# Editing a nanobody against a thioesterase domain

The target, a thioesterase domain-containing protein from Xanthomonadales: MTRVVFETVLEVRWRDLDAFNHVNNASYLGYIEEARVRWFKSLSHDWAGETAAPIMAAVAVNYRRPINWPETVRVELFAERIGGKSLTLGHRILAAGDEATLYCDGHTVLVWVDRGGQSVPLPENVRAACA

The starting nanobody: QVQLVESGGGLVQAGGSLRLSCAASGRNLDLYVMGWFRQAPGKEREFVAAIYLGNNIAYYADSVKGRFTISRDNAKNTVYLQMNSLKPEDTAVYYCAARPLKGYTGVSPEAFDYWGQGTQVTVSS

The predicted pose of the binder on its target:
């Protein structure tokens, strides 16, 4: 069982849907991003990363099942690879009320950069949360 | 770290209602899921309902949807389980439980780190 570094739940909104009561594929990225931002907030009183910010270098999303409305989803994040300056952050989107309904899995590659755009080491609080 | 104290169990006739309470103490409770499990004699502990303390989003086992409501009093760090339309099959010891938003997740009892002592609910026919 992969160790989850953070989870949250989200209620699917009507405006997330396409014309067939399926969550639009792009909205999945929004759910994943919301979970990621909530995670960073949970790690620090000053969560916005004062000297460095994460930049998304790549994302992969595997669409396993359509999500309908109404629905409550659980977004899980886990560390797939911890580099010196980068983090590959895995994700799963599941039905909140059961563990068998998987809607989505994949990962996001994040690189930390300073104000000048130079890559810098992972913040220590992020590295510690992934250990 | 987290301490949980349940109350509100008892004997009730089928079709009746009970409200269970769970008082929680600890730090950063908004980073926790609190929930209710139940265990009937000779059976495994099973999930009933849970609520995310940070955003008050709740979810339920199929067997109780529409009959049970979990809620939170933010001012008191108390979680409630309102049980309506009770059936004899709901007879069990009910446990309050909590887990952080990390580690082992989901709704299995093994994912929960903190447990109350349990309160007996008996539904007579």
């Amino acid at each position: 069982m992969t160790r989850v570094v953070f989870e949250t739940v989200l209620e699917v909104r009507w405006r997330d849907l396409d014309a067939f009561n399926h969550v639009n594929n792009a909205s999945y990225l929004g759910y994943i991003e919301e979970a990621r931002v909530r995670w960073f907030k949970s790690l620090s009183h000053d969560w916005a990363g004062e000297t460095a910010a994460p930049i998304m270098a790549a994302v992969a999303v595997n669409y396993r099942r359509p999500i309908n409305w109404p629905e409550t989803v659980r977004v899980e994040l886990f560390a797939e690879r911890i580099g010196g300056k980068s983090l590959t952050l895995g994700h799963r989107i599941l039905a909140a009320g059961d563990e068998a309904t998987l809607y989505c899995d994949g990962h996001t590659v994040l690189v930390w950069v300073d104000r000048g755009g130079q890559s810098v080491p992972l913040p220590e609080n992020v590295r510690a949360a992934c250990a | 770290q987290v301490q949980l104290v349940e109350s509100g169990g008892g004997l009730v006739q089928a079709g009746g209602s009970l409200r269970l309470s769970c008082a929680a103490s600890g730090r950063n409770l908004d980073l926790y899921v609190m929930g209710w499990f139940r265990q009937a004699p000779g059976k495994e502990r099973e999930f009933v309902a849970a609520i995310y303390l940070g955003n008050n989003i709740a979810y339920y086992a199929d067997s109780v949807k529409g009959r049970f409501t979990i809620s939170r009093d933010n001012a008191k760090n108390t979680v409630y389980l309102q049980m309506n339309s009770l059936k004899p099959e709901d007879t069990a010891v009910y446990y309050c439980a909590a887990r952080p938003l990390k580690g082992y997740t989901g709704v299995s009892p093994e994912a929960f780190d903190y447990w109350g002592q349990g309160t007996q609910v008996t539904v007579s026919s």

The site centres on the target's strand from Val5 to Glu11 and the loop preceding it. Nearby lie strand residues Thr72, Arg74 and Glu76, and a loop carrying Ala96, Gly97 and Glu99. The nanobody approaches mainly through its CDR2 and CDR3 loops.

All structures here are modelled, so every binding effect is a prediction rather than a measurement. Numbering is sequential along each chain, with no antibody scheme. Edits are always to the nanobody, and each mutant is built from and compared with the working design, the best so far.

## 1. Gly103Ser and Tyr104Phe

Problem: What do Gly103Ser and Tyr104Phe mean for target engagement?

Solution: Much weaker engagement is predicted. In CDR3, Gly103 makes a backbone hydrogen bond with target Val4, and Tyr104 rests against target Met1. The mutant has no reliable pose, and either edit could be responsible.

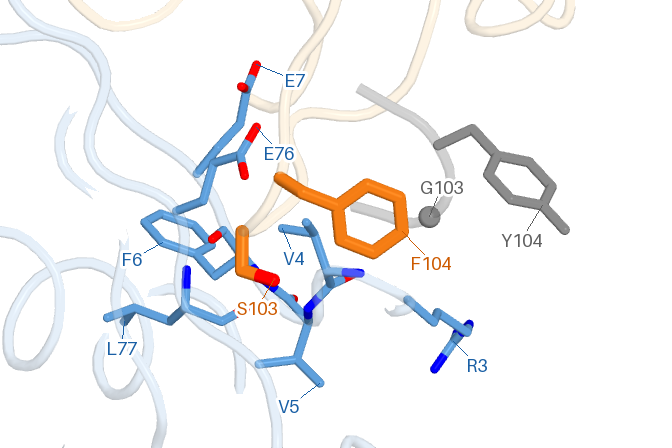
Gly103Ser and Tyr104Phe overlaid on the earlier pose, with old side chains gray, new ones orange and target residues, including Val4 and Glu76, blue. Dashes in these pictures mark polar contacts in a single prediction; the description keeps to bonds found in a majority of the models.

## 2. Leu101Tyr and Gly103Leu

Problem: How would you characterise the impact of Leu101Tyr and Gly103Leu on the bound state?

Solution: The modelled bound state is greatly destabilised. Leu101 in CDR3 lies against target Phe6 and Glu7 and bonds backbone to backbone with the latter. The mutant cannot be placed confidently. Added bulk at either position may disrupt the backbone pairing.

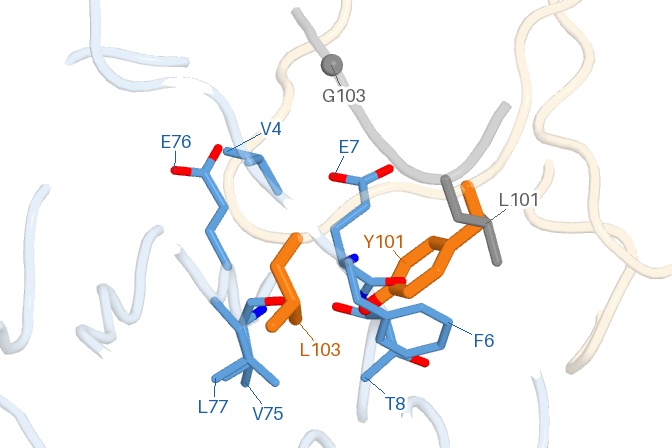
Leu101Tyr and Gly103Leu overlaid near target Val4, Phe6 and Glu7.

## 3. Asn56Gly

Problem: Is Asn56Gly an upgrade over the working design?

Solution: No, it is predicted to be a sideways move, and is not kept. Neither residue at this CDR2 position keeps steady contact with the target, which probably explains the indifference.

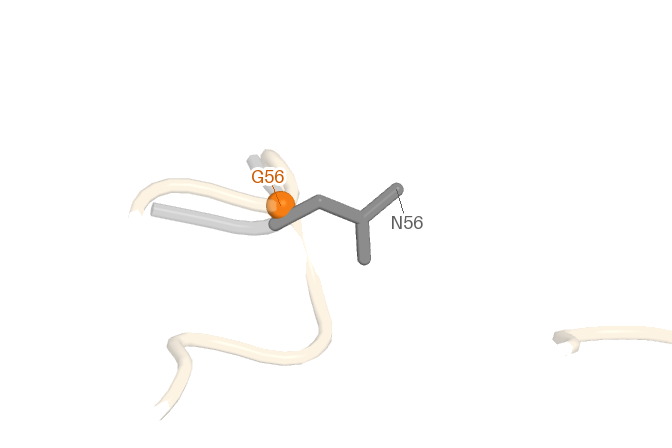
Asn56Gly, with no target residue near enough to draw.

## 4. Met34Val and Tyr104Leu

Problem: Would Met34Val with Tyr104Leu be a step backward?

Solution: No, the prediction is a step forward, and both edits enter the working design. Position 34 in CDR1 has no lasting target contact before or after, while Leu104 gives up the tyrosine's contact with target Met1. The contacts do not explain the gain.

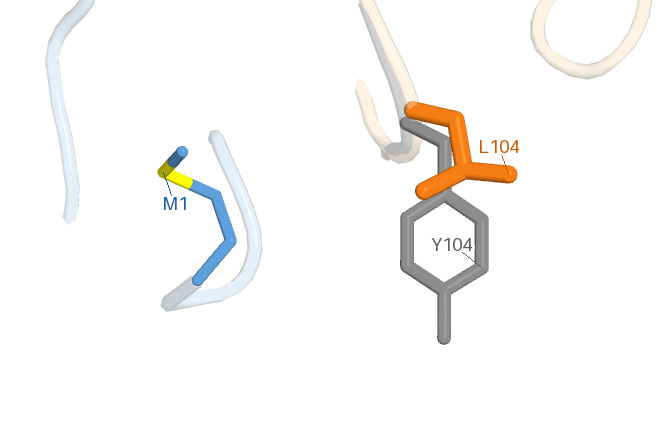
Tyr104Leu beside target Met1.

## 5. Val33Tyr and Asn55Leu

Problem: How should a mutant with Val33Tyr and Asn55Leu rank against the working design?

Solution: Far below it in predicted binding. Val33 in CDR1 only grazes target Glu7, while Asn55 in CDR2 hydrogen-bonds to the backbone of target Val9. Leucine's side chain cannot make that bond, and tyrosine may crowd the strand, but there is no dependable pose to confirm either idea.

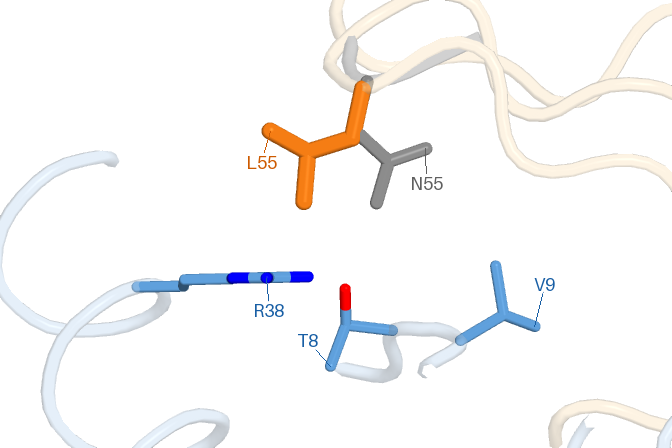
Asn55Leu overlaid near target Thr8, Val9 and Arg38.

## 6. Gly106Ser

Problem: Does Gly106Ser weaken or strengthen binding?

Solution: It sharply weakens predicted binding, leaving no convincing pose. Gly106 in CDR3 only brushes target Arg74 and Glu99. Its value may lie in taking little room, or in allowing a backbone turn that other residues resist.

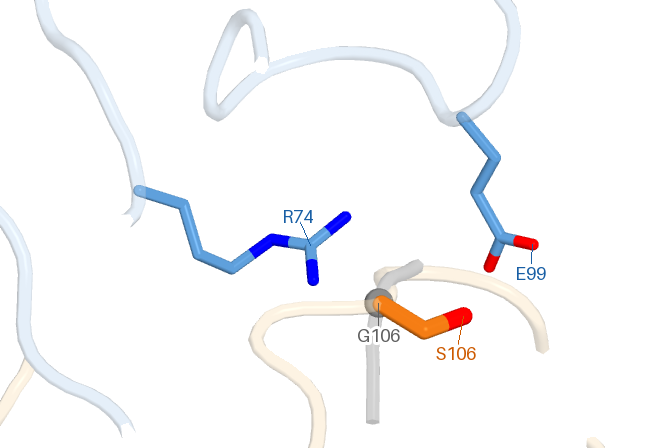
Gly106Ser overlaid near target Arg74 and Glu99.

## 7. Gly106Tyr

Problem: What consequence do you predict for engagement with Gly106Tyr?

Solution: Far weaker engagement is expected. An aromatic ring could in principle stack against target Arg74, yet no trustworthy pose emerges. With small and large replacements both faring badly, the position appears to need glycine.

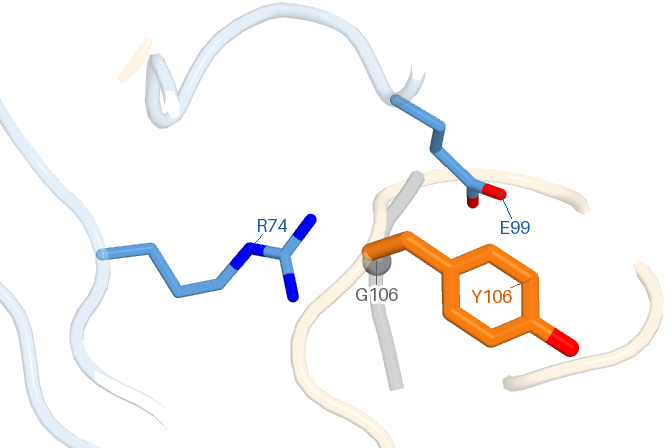
Gly106Tyr overlaid near target Arg74 and Glu99.

## 8. Tyr59Lys and Gly106Val

Problem: How do Tyr59Lys and Gly106Val affect the bound state?

Solution: It is strongly destabilised in the model, and its geometry becomes uncertain. Lysine removes a CDR2 ring that lies against target Val9, Ala96 and Gly97. That may hurt, but mutants 6 and 7 suggest that losing Gly106 would suffice.

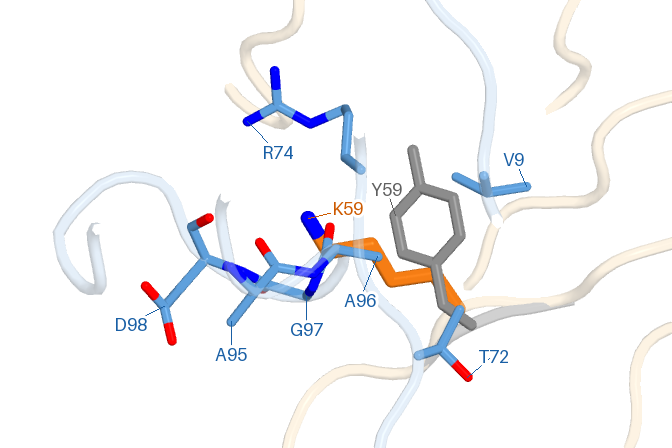
Tyr59Lys overlaid near target Val9, Ala96 and Gly97.

## 9. Thr105Ser

Problem: Is Thr105Ser an upgrade for binding?

Solution: Yes, it is a predicted upgrade, and is carried forward. Thr105 in CDR3 touches target Val4 and Glu7 and hydrogen-bonds to target Arg74 and Glu76. Serine keeps those bonds and the Val4 contact, adding a hydrogen bond to target Glu7 and a backbone pairing with target Thr2. Shedding a methyl group may let the hydroxyl settle better among these charged residues.

Elsewhere, Lys102 bonds to the backbone of target Ala129, Leu104 meets target Met1, and Ser108 gains a hydrogen bond to target Glu99.

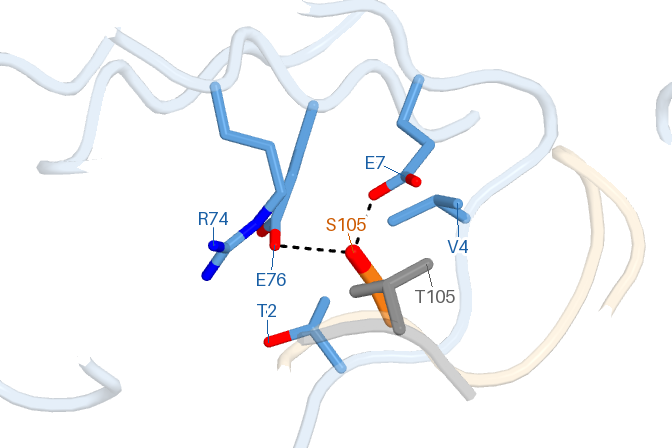
Thr105Ser among target Thr2, Val4, Glu7, Arg74 and Glu76.

## 10. Leu31Asp and Leu104Arg

Problem: Would Leu31Asp with Leu104Arg set this binder back?

Solution: Yes, computed binding worsens greatly. Leu31 in CDR1 leans on target Ser42, a contact that aspartate loses. Leu104 lies against target Met1 and Arg3, whereas arginine merely skims target Val4, perhaps repelled by Arg3. Phe47 gains contact with target Gly97, but CDR2 loses contacts, including Asn55's hydrogen bond.

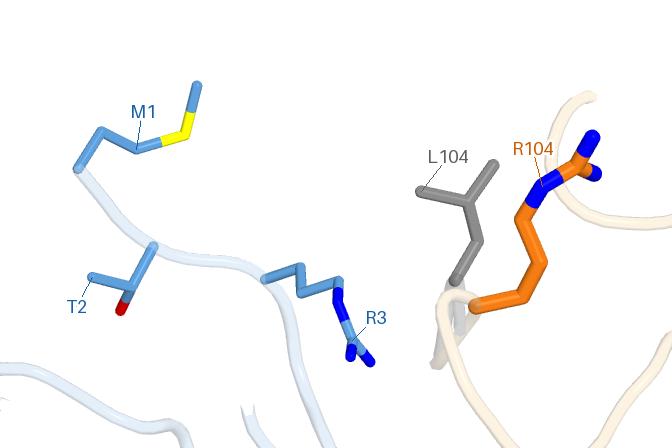
Leu104Arg beside target Met1, Thr2 and Arg3.

## 11. Ile57Phe and Tyr59His

Problem: Where does a mutant with Ile57Phe and Tyr59His rank?

Solution: Its predicted binding falls far below the working design's. In CDR2, Ile57 covers target Val9 and Glu11; phenylalanine keeps Val9 but trades Glu11 for Thr72 and Ala96. His59 retains target Gly97 and loses Ala96. Ser105 also loses its bonds to target Glu7 and Arg74, suggesting that reshaping CDR2 can unsettle CDR3.

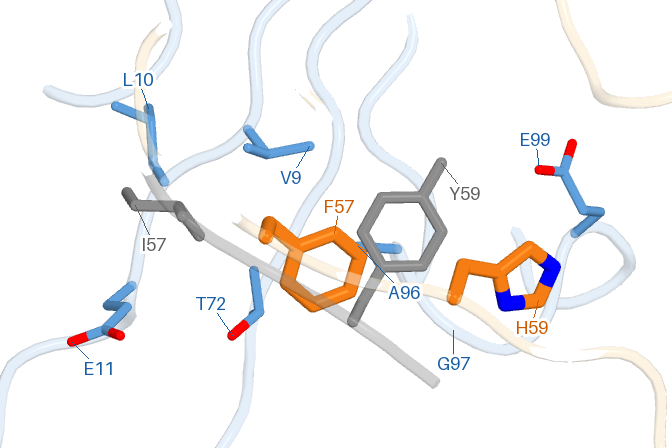
Ile57Phe and Tyr59His near target Val9, Glu11, Thr72, Ala96 and Gly97.

## 12. Lys102Ile

Problem: Does Lys102Ile strengthen or weaken binding?

Solution: It weakens modelled binding severely, with no reliable placement. Lys102 in CDR3 runs along target Val5 and hydrogen-bonds to the backbone of target Ala129. Branched isoleucine lacks both the reach and the amino group, and either could matter.

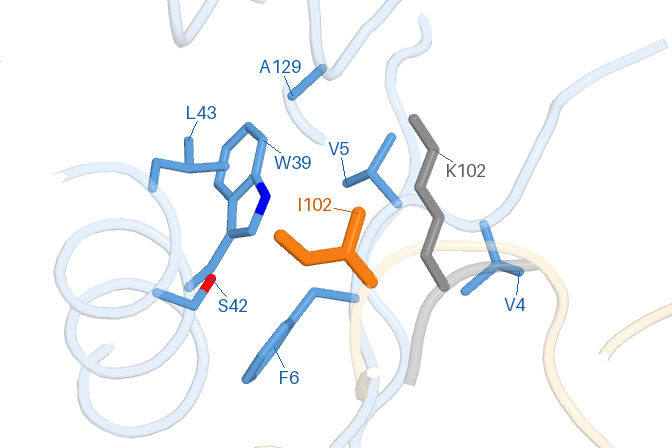
Lys102Ile near target Val5 and Ala129.

## 13. Leu101Val and Val107Asn

Problem: What follows for engagement from Leu101Val and Val107Asn?

Solution: Stronger engagement is predicted, and both CDR3 edits join the working design. Val101 preserves leucine's contacts. Val107 touches target Gly97 and Glu99, bonding to Glu99 through its own backbone. Asparagine gives up Gly97 but adds hydrogen bonds to target Glu99 and the backbone of target Ala96. An amide plausibly suits this polar loop, although neither edit is tested alone.

Meanwhile, Ile57 gains target Leu10, and Arg99 comes close to the like-charged target Arg74. Lys102's bond to target Ala129, Ser105's packing against target Glu76 and Ser108's backbone bond to target Glu99 disappear.

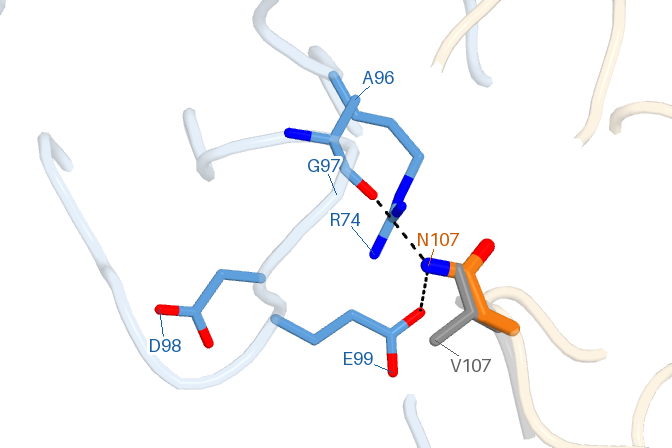
Val107Asn beside target Ala96, Gly97 and Glu99.

## 14. Gly103Ile

Problem: How would you describe the effect of Gly103Ile on the bound state?

Solution: The computed complex is heavily destabilised, with no clear pose. Here position 103 changes alone. Its bond to target Val4 uses only backbone atoms, so a side chain probably obstructs the close approach or loop shape that the bond requires.

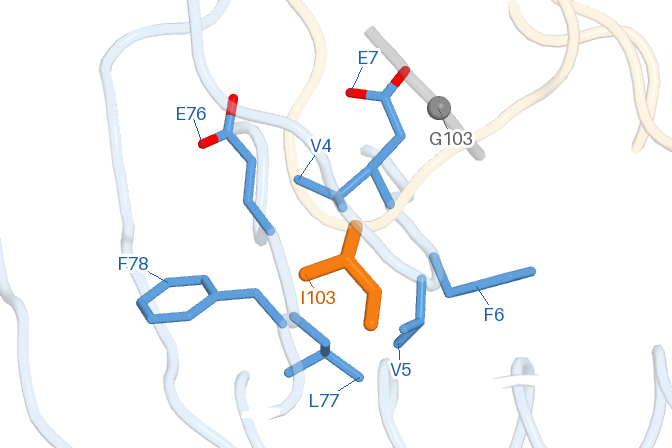
Gly103Ile overlaid near target Val4, Val5 and Glu76.

## 15. Arg99Asp and Gly103Pro

Problem: Is Arg99Asp with Gly103Pro an upgrade?

Solution: No, it is a large predicted downgrade, without a credible pose. Arg99 in CDR3 forms a salt bridge with target Glu7, which aspartate would likely repel. Proline stiffens the backbone facing target Val4 and removes its amide hydrogen. The two effects cannot be separated.

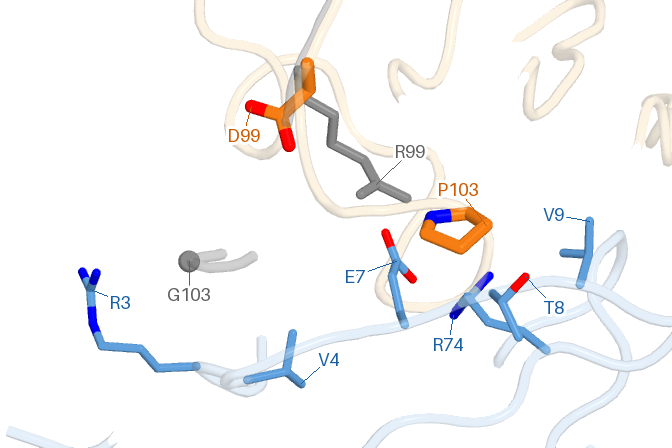
Arg99Asp and Gly103Pro overlaid near target Val4, Glu7 and Arg74.

## 16. Leu31Glu and Gly103Asn

Problem: Would Leu31Glu with Gly103Asn be a step backward?

Solution: Yes, binding is predicted to be far worse. Leu31 contacts target Ser42 and Gly103 pairs with target Val4, but the mutant's placement is too uncertain to show what replaces them. Losing the glycine may be enough, as in mutant 14.

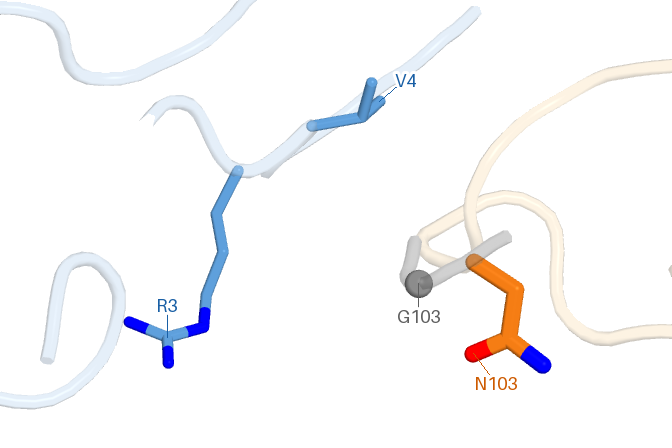
Gly103Asn beside target Arg3 and Val4.

## What this target wants

The best design is mutant 13: QVQLVESGGGLVQAGGSLRLSCAASGRNLDLYVVGWFRQAPGKEREFVAAIYLGNNIAYYADSVKGRFTISRDNAKNTVYLQMNSLKPEDTAVYYCAARPVKGLSGNSPEAFDYWGQGTQVTVSS

It carries Met34Val, Leu101Val, Tyr104Leu, Thr105Ser and Val107Asn. Its interface is confidently modelled, and its predicted binding is far better than the start's.

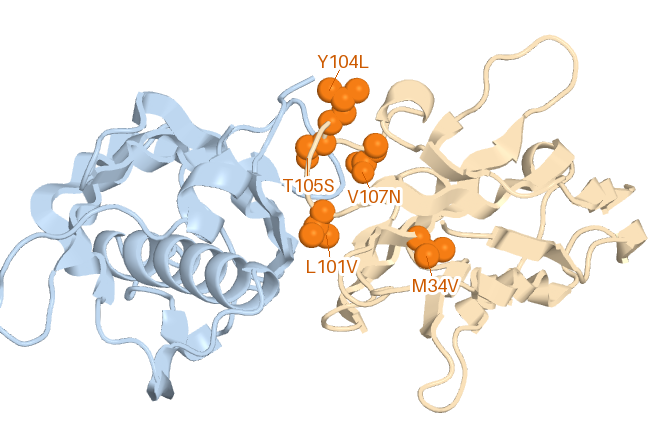
The final complex, with the target pale blue, the binder pale orange and side chains that differ from the start as orange spheres.

The predictions favor a CDR3 that pairs its backbone with target Glu7 and Val4, through a compact aliphatic residue at 101 and glycine at 103. Around these they favor lysine at 102, leucine at 104, a small hydroxyl at 105, glycine at 106 and an amide at 107 facing target Glu99.

The best model also keeps Tyr52 and Arg99 bonded to target Glu7, Asn55 bonded to the backbone of target Val9, Ile57 and Tyr59 packed around that valine, and Leu31 against target Ser42. None of these binder positions is tested alone.

The predictions most clearly disfavor replacing Gly103 or Gly106, or putting isoleucine at 102. On the less certain evidence of paired edits, they also disfavor acids at 31 or 99, arginine at 104, and reshaping CDR2's contact residues.